# A nanobody against a HupH C-terminal domain protein

The target is a HupH hydrogenase expression protein C-terminal domain-containing protein from Pseudomonadota.

Target sequence: MTEDGLTLKDFMPKSATGNVPLLLHEIRHALRKLAETGERTVIDLGGIPMFGTEIEEFDRMLGRGEVSATIEAGGPTEIWETEFPGVWRVIHRTAEGLTLARQIEIATVPDILAAQPSDIAAGLARLSTRLAYEYDQEDAK

Starting nanobody, numbered sequentially along the chain: QVQLQESGGGLVQAGGSLRLSCAASGSTGRITVSGWYRQAPGKQREFVAISDDDIAKYAGSVKGRFTISRDNAKNTVYLQMNSLEPEDTAVYYCNVFIASTIYWGQGTQVTVSA

The two are predicted to dock like this:
Amino acid sequence: MTEDGLTLKDFMPKSATGNVPLLLHEIRHALRKLAETGERTVIDLGGIPMFGTEIEEFDRMLGRGEVSATIEAGGPTEIWETEFPGVWRVIHRTAEGLTLARQIEIATVPDILAAQPSDIAAGLARLSTRLAYEYDQEDAK
Amino acid sequence: QVQLQESGGGLVQAGGSLRLSCAASGSTGRITVSGWYRQAPGKQREFVAISDDDIAKYAGSVKGRFTISRDNAKNTVYLQMNSLEPEDTAVYYCNVFIASTIYWGQGTQVTVSA
């Protein structure tokens, strides 16, 4: 097992499959669509091979912006803004830390972060109940 | 279930022209991004061209000679290659983003004789 002083990285371009440039162009296409029509897009990275240094290249090209979030629901979902507003990284994991999905979401805000109408309704009911219990007062009729 | 059919390769003399085609079938979606890459014997695969709805970019060695284009009605990507040189000899591969993922063709041989 001898190192020749050169690695595969030295002889292969950073985008050896060509998938990273194609993905970045698709993200740009989706970001334009979001800007022009408001249409959101989700790209599931699990079906798109990236080898060797390509994963690091992709991560570096997208960078990391100012916003991140974690949702704890049976396992963490990690969300962060890239350097490009409207372009988000979303990683779903099991409670044991196994990656279930890696996604790029092109949206004003990732859909999973939005309170859904049914959750809002449940929240209203819970708050109404709490107010009644904590501050239920004798009413003047 | 998306299948890519590449065609248009072959043998041509230096200074000649070829048009490569890459047709996608088995999808109701359209191609949004497409690219061409090539690999000469003993070399690594190299970028040739990429386009989306707005822009096209080319490798410096082919700029001005090659043109990428797309026919959305046929889900087909083209590479028009003019003023071919022996150094353009390679297997040419298309890739496309369609149906929410990336597909690659199996390649077509282009041979440019002096």
């Amino acid at each position: 097992m001898t190192e020749d002083g050169l690695t595969l990285k030295d002889f292969m371009p950073k985008s050896a499959t060509g998938n990273v440039p194609l993905l970045l162009h698709e993200i740009r296409h989706a970001l334009r669509k979001l800007a022009e029509t408001g249409e959101r897009t989700v790209i599931d990275l699990g079906g798109i091979p990236m080898f060797g240094t390509e994963i690091e290249e992709f991560d570096r090209m997208l960078g990391r912006g100012e916003v991140s979030a974690t949702i704890e629901a049976g396992g963490p979902t990690e969300i962060w803004e890239t350097e490009f507003p409207g372009v988000w990284r979303v990683i779903h994991r099991t409670a044991e830390g196994l990656t279930l999905a890696r996604q790029i979401e092109i949206a004003t805000v990732p859909d999973i972060l939005a309170a859904q109408p049914s959750d809002i309704a449940a929240g209203l009911a819970r708050l109404s109940t709490r107010l009644a219990y904590e501050y239920d007062q004798e009413d003047a009729k | 279930q998306v299948q890519l059919q590449e065609s248009g390769g072959g043998l041509v003399q230096a200074g000649g022209s070829l048009r490569l085609s890459c047709a996608a079938s088995g999808s109701t979606g359209r191609i949004t991004v497409s690219g061409w890459y090539r690999q000469a014997p003993g070399k690594q695969r190299e970028f040739v061209a990429i386009s989306d709805d707005d822009i096209a970019k080319y490798a410096g060695s082919v700029k001005g000679r090659f043109t990428i284009s797309r026919d959305n009605a046929k889900n087909t990507v083209y590479l028009q290659m003019n003023s071919l040189e022996p150094e353009d000899t390679a297997v040419y591969y298309c890739n496309v983003f369609i149906a929410s993922t990336i597909y690659w063709g199996q390649g077509t041989q282009v041979t440019v004789s002096a």

All structures and binding outcomes here are computed predictions, not laboratory measurements.

## The binder's surface against the target helix

Introduced into the binder, S34D+F97G severely compromises predicted affinity. In the starting design, CDR1's Ser34 only grazes target Leu22, while CDR3's Phe97 rests against target Glu26. The variant has no reliable placement. Removing the ring and setting a charge beside a leucine could each be costly, and this pair cannot separate them.

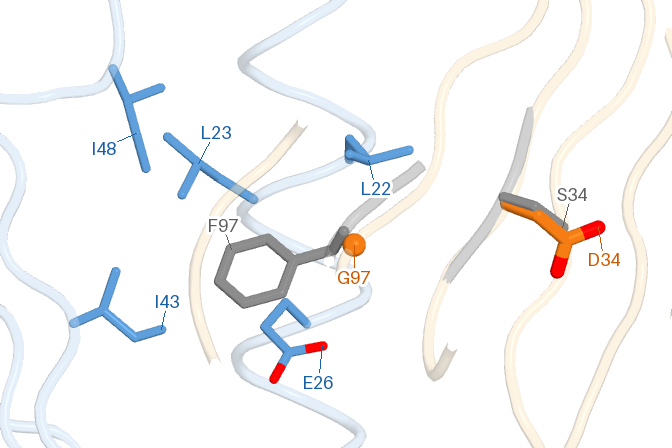
S34D+F97G laid onto the earlier pose near target Leu22 and Glu26, with old side chains gray, new ones orange and target residues blue. These views use one predicted model apiece and draw its polar contacts as dashes; the discussion ignores those that don't recur across predictions.

The F97R variant, set against the running best, is predicted to be a far weaker binder. Arginine might seem a natural partner for target Glu26, but no convincing complex forms. Target Leu22, Leu23, Ile43 and Ile48 also lie nearby, so the site is probably too greasy for a charge.

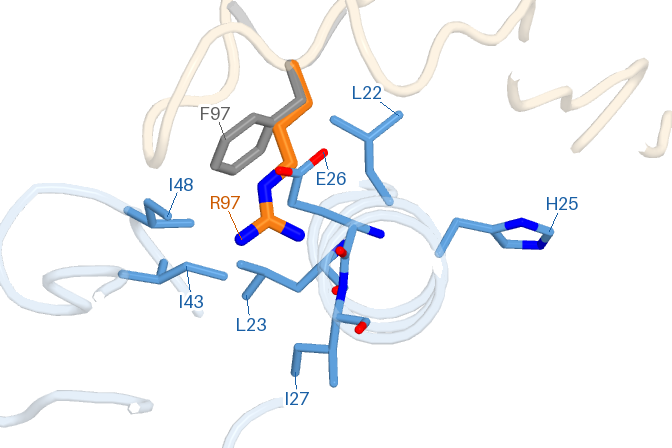
F97R overlaid on the earlier pose, with target Leu22, Leu23, Glu26, Ile43 and Ile48.

Once N95L is made, the modelled interaction is badly undermined. Asn95 of CDR3 lies against target Leu22, where a second leucine looks chemically reasonable. The variant's position is uncertain, and the old contact does not explain the loss.

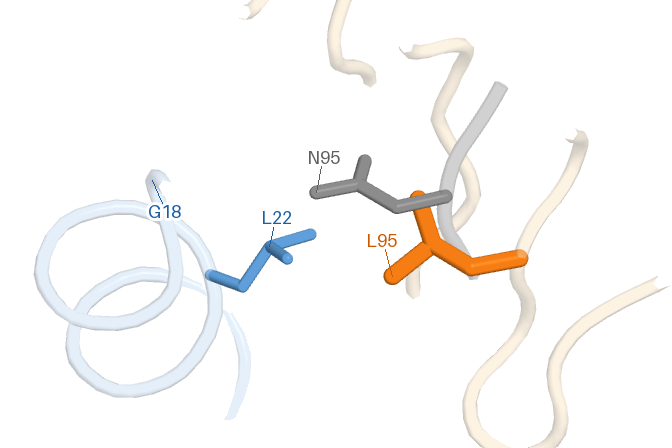
N95L beside target Gly18 and Leu22.

Put simply, V33H+D52T is expected to make this binder stick far less tightly. Val33 of CDR1 nestles among target Leu22, His25 and Glu26, while Asp52 of CDR2 hydrogen-bonds to target His25 and forms a salt bridge with Arg28. No dependable pose remains. Histidine may crowd the helix, and threonine cannot supply the charge.

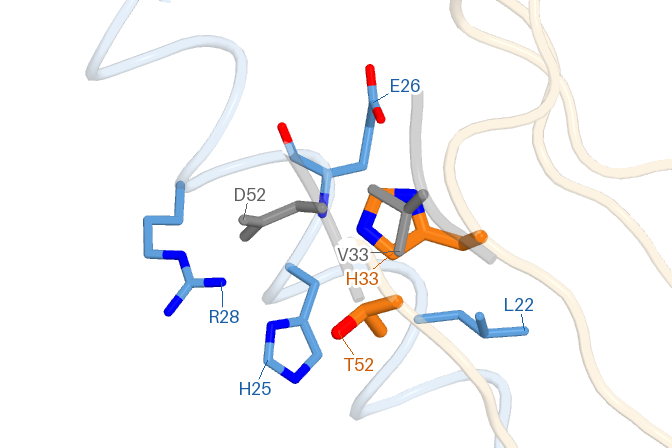
V33H+D52T with target Leu22, His25, Glu26 and Arg28.

The G35S+D52L variant's computed affinity decreases sharply. Gly35 of CDR1 just reaches target Leu22, so even serine may lack room, and leucine cannot reproduce binder Asp52's polar bonds. Without a trustworthy complex, either explanation remains open.

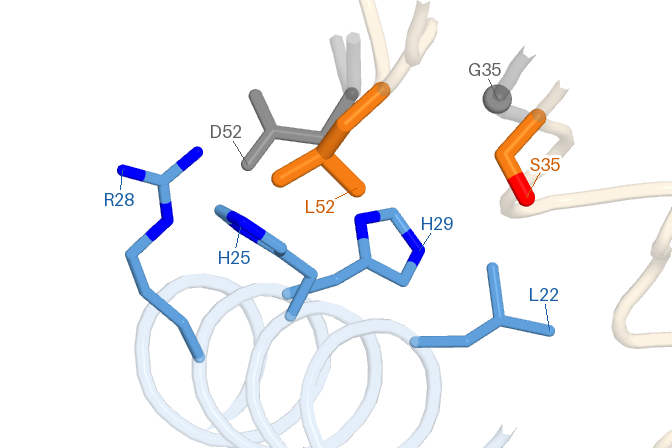
G35S+D52L with target Leu22, His25, Arg28 and His29.

## The loop contacts and the helix flank

Introduced into the binder, T101K lowers predicted affinity. Thr101 of CDR3 hydrogen-bonds to the backbone of Gly47 in a target loop. Lysine may forfeit that bond, though the variant is placed too uncertainly to tell.

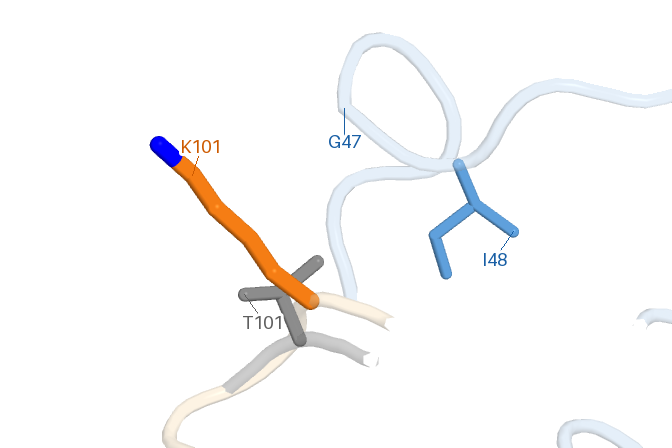
T101K next to target Gly47 and Ile48.

Against the running best, V33W+I55E is modelled as a much weaker binder. Ile55 of CDR2 leans on target His25 and Arg28, and binder Val33 sits close against the same helix. The new contacts cannot be read reliably, but tryptophan may be too bulky, and glutamate gives up hydrophobic surface.

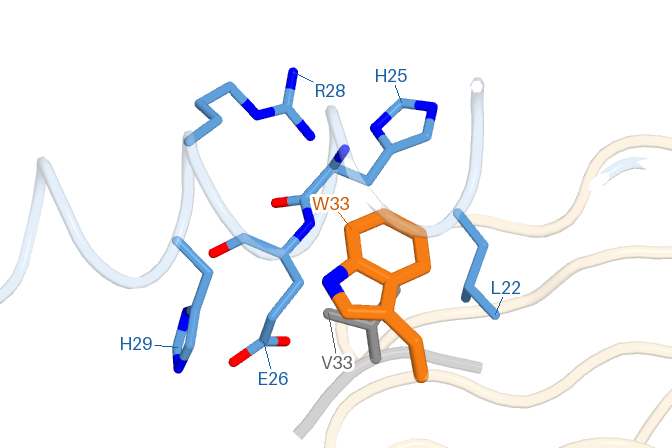
V33W among target Leu22, His25, Glu26 and His29.

Once I55V is made, the predicted interaction is roughly preserved. The shorter side chain only brushes target His25 and Arg28. Binder Asp54 also loses its packing and salt bridge with target Arg28, and binder Arg45 its hydrogen bond to target Thr17's backbone, suggesting these contacts are dispensable. The starting design remains the running best.

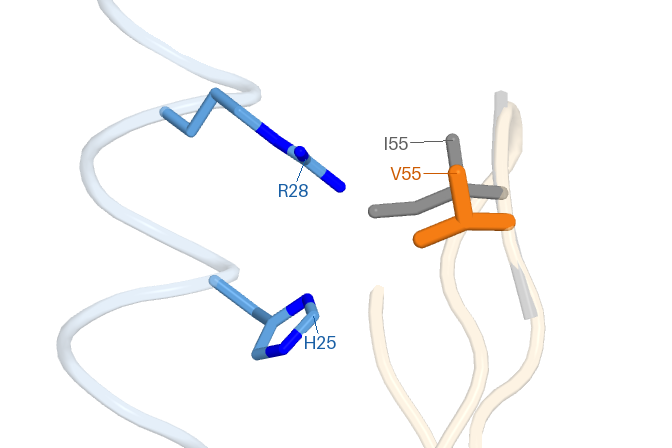
I55V beside target His25 and Arg28.

F97L is predicted to make the binder stick much less tightly. Leucine keeps the hydrophobic character of the ring that lay on target Glu26, yet the variant finds no clear binding mode. The site seems to need phenylalanine's size or flat shape as well.

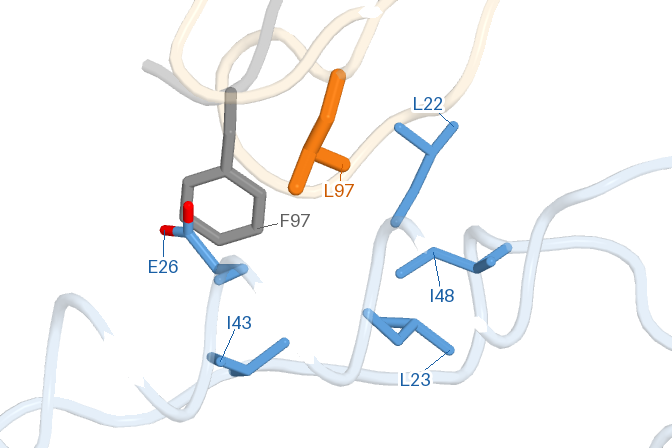
F97L with target Leu22, Leu23, Glu26, Ile43 and Ile48.

The T32S+T101K variant's computed affinity increases, and it becomes the running best. In CDR1, Ser32 keeps threonine's hydrogen bond to target Glu26 but no longer rests on His29. Binder Lys101 gives up the backbone bond and only skims target Gly47 and Ile48. Elsewhere, binder Phe97 gains packing against target Leu23 and Ile48, while binder Asp52 loses its bond to target His25 and binder Asp54 its packing on target Arg28.

Because T101K alone is unfavorable, T32S appears to supply the gain, at least alongside lysine. Dropping a methyl group may let the binder settle with Phe97 better seated.

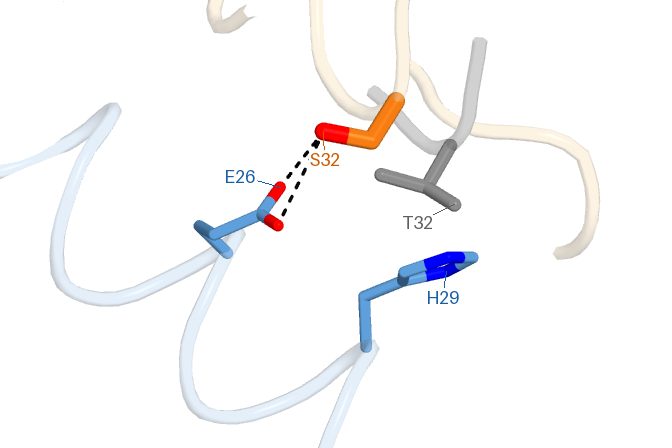
T32S with target Glu26 and His29.

## The target's strand and hydrophobic patch

Introduced into this new running best, D52T+S100I greatly reduces predicted affinity. Binder Asp52 now pairs with target Arg28 and hydrogen-bonds to His29. Ser100 of CDR3 meets a target strand, touching Ile43 and bonding to the backbone of Asp44. Both changes could remove polar anchors, though no credible pose shows which matters more.

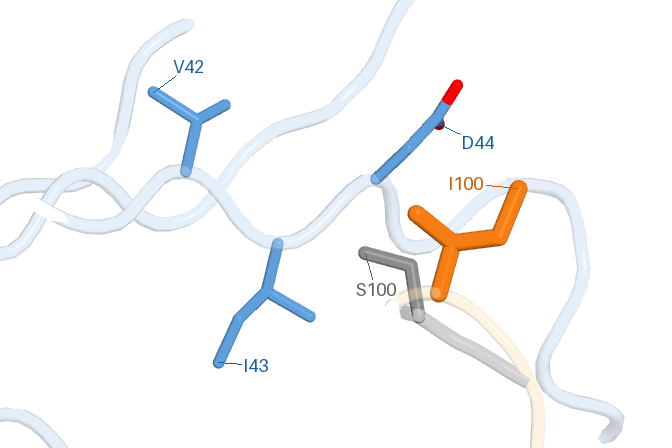
S100I superimposed on the earlier pose beside target Val42, Ile43 and Asp44.

The V33W+F97M variant is expected to be a far weaker binder than the running best. Before the change, binder Phe97 spans target Leu22, Leu23, Glu26, Ile43 and Ile48, and binder Val33 still fits against the helix. The new arrangement is unresolved. Tryptophan may again be oversized, and flexible methionine may replace the ring poorly.

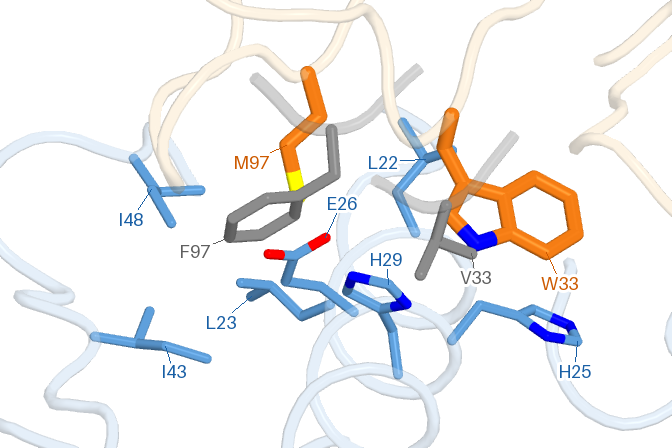
V33W+F97M with target Leu22, His25, Glu26, Ile43 and Ile48.

## The helix arginines and neighboring contacts

Once S34Q+I55E is made, the modelled interaction is undermined. Binder Gln34, like serine, hardly reaches target Leu22. Binder Glu55 replaces packing on target Arg28 with salt bridges to Arg28 and Arg32. Meanwhile, binder Asp54 loses its bridge to Arg28, and binder Asp53 comes to rest on target His29. Another acid beside the binder's run of aspartates may merely compete for the same arginines, though Gln34 could share the blame.

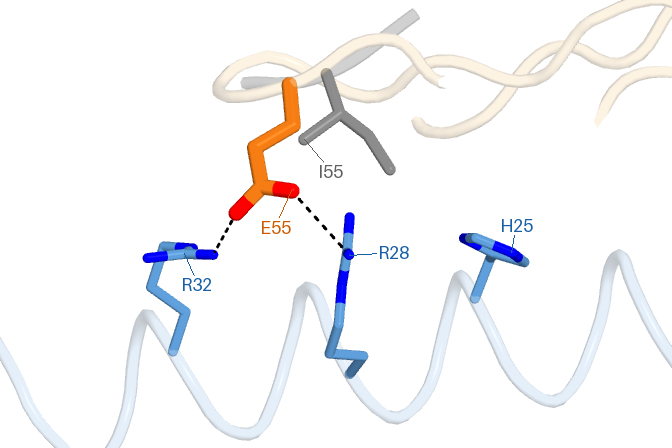
I55E with target His25, Arg28 and Arg32.

Put simply, F97V makes the binder stick far less tightly in the prediction. No well-defined complex emerges. Valine is probably too short to span the target's helix and Ile43 and Ile48 as phenylalanine does.

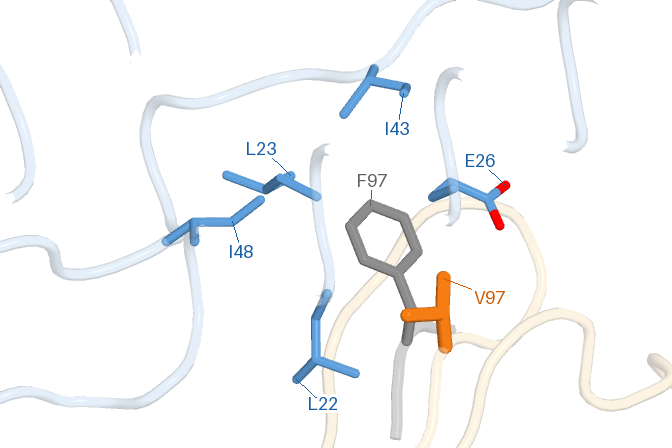
F97V amid target Leu22, Leu23, Glu26, Ile43 and Ile48.

The D54N variant's predicted affinity increases greatly, and the change is carried forward. In CDR2, Asn54 still lies against target Arg32 but gives up aspartate's salt bridges to Arg28 and Arg32. Binder Phe97 also loses touch with target Leu23. These losses do not explain the gain. One possibility is that a neutral amide of similar shape eases repulsion from binder Asp52 and Asp53 and is cheaper to strip of water.

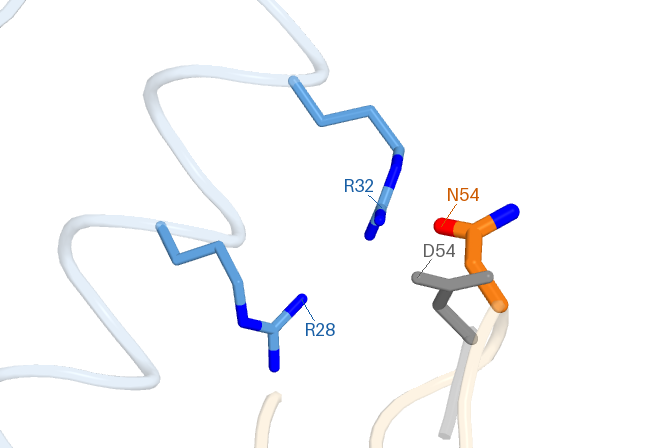
D54N beside target Arg28 and Arg32.

Introduced into that design, I55F+K57D improves computed affinity, and both changes are kept. Binder Phe55 lies on target Arg28 as isoleucine did, while CDR2 position 57 makes no lasting target contact as either lysine or aspartate. An aromatic face may suit arginine, and the charge reversal may act at a distance, but neither change is tested alone.

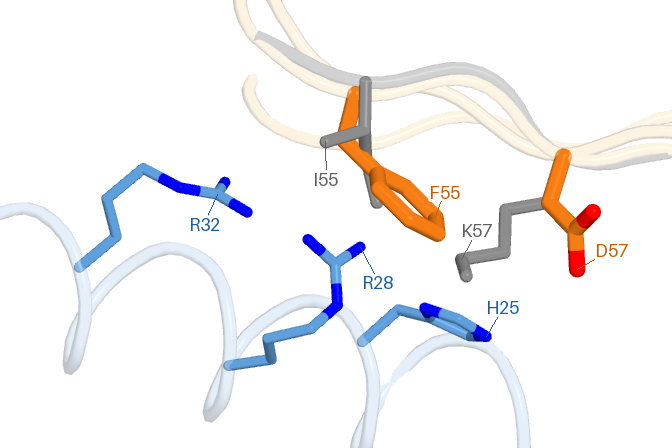
I55F+K57D with target His25, Arg28 and Arg32.

## The whole interface

The best design overall carries T32S+D54N+I55F+K57D+T101K. Its interface is confidently modelled, and it is predicted to bind far better than the start.

Final sequence: QVQLQESGGGLVQAGGSLRLSCAASGSTGRISVSGWYRQAPGKQREFVAISDDNFADYAGSVKGRFTISRDNAKNTVYLQMNSLEPEDTAVYYCNVFIASKIYWGQGTQVTVSA

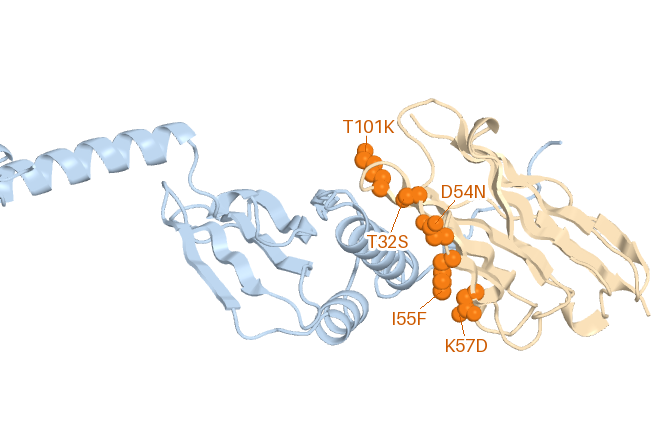
The final complex, with the target pale blue, the binder pale orange and side chains that differ from the start as orange spheres.

The predictions favor a closely fitted hydrophobic center around target Leu22 and Ile48. Binder position 97 is the clearest requirement: phenylalanine is strongly preferred to arginine, leucine or valine. They also favor keeping binder Asn95 and probably a compact Val33, although larger residues at 33 appear only in pairs. Binder Ile50, Ile102 and Trp104 add packing but are untested.

Around that center, the favored binder has small hydrogen-bonding side chains, with Ser32 meeting target Glu26 and Ser100 the backbone of target Asp44. Facing target Arg28 and Arg32, it keeps Asp52, which ends up bridging both, alongside neutral Asn54 and hydrophobic Phe55. The predictions argue against bulk at binder position 33, removing the charge at 52, and crowding acids into 54 and 55 simply because they can form salt bridges.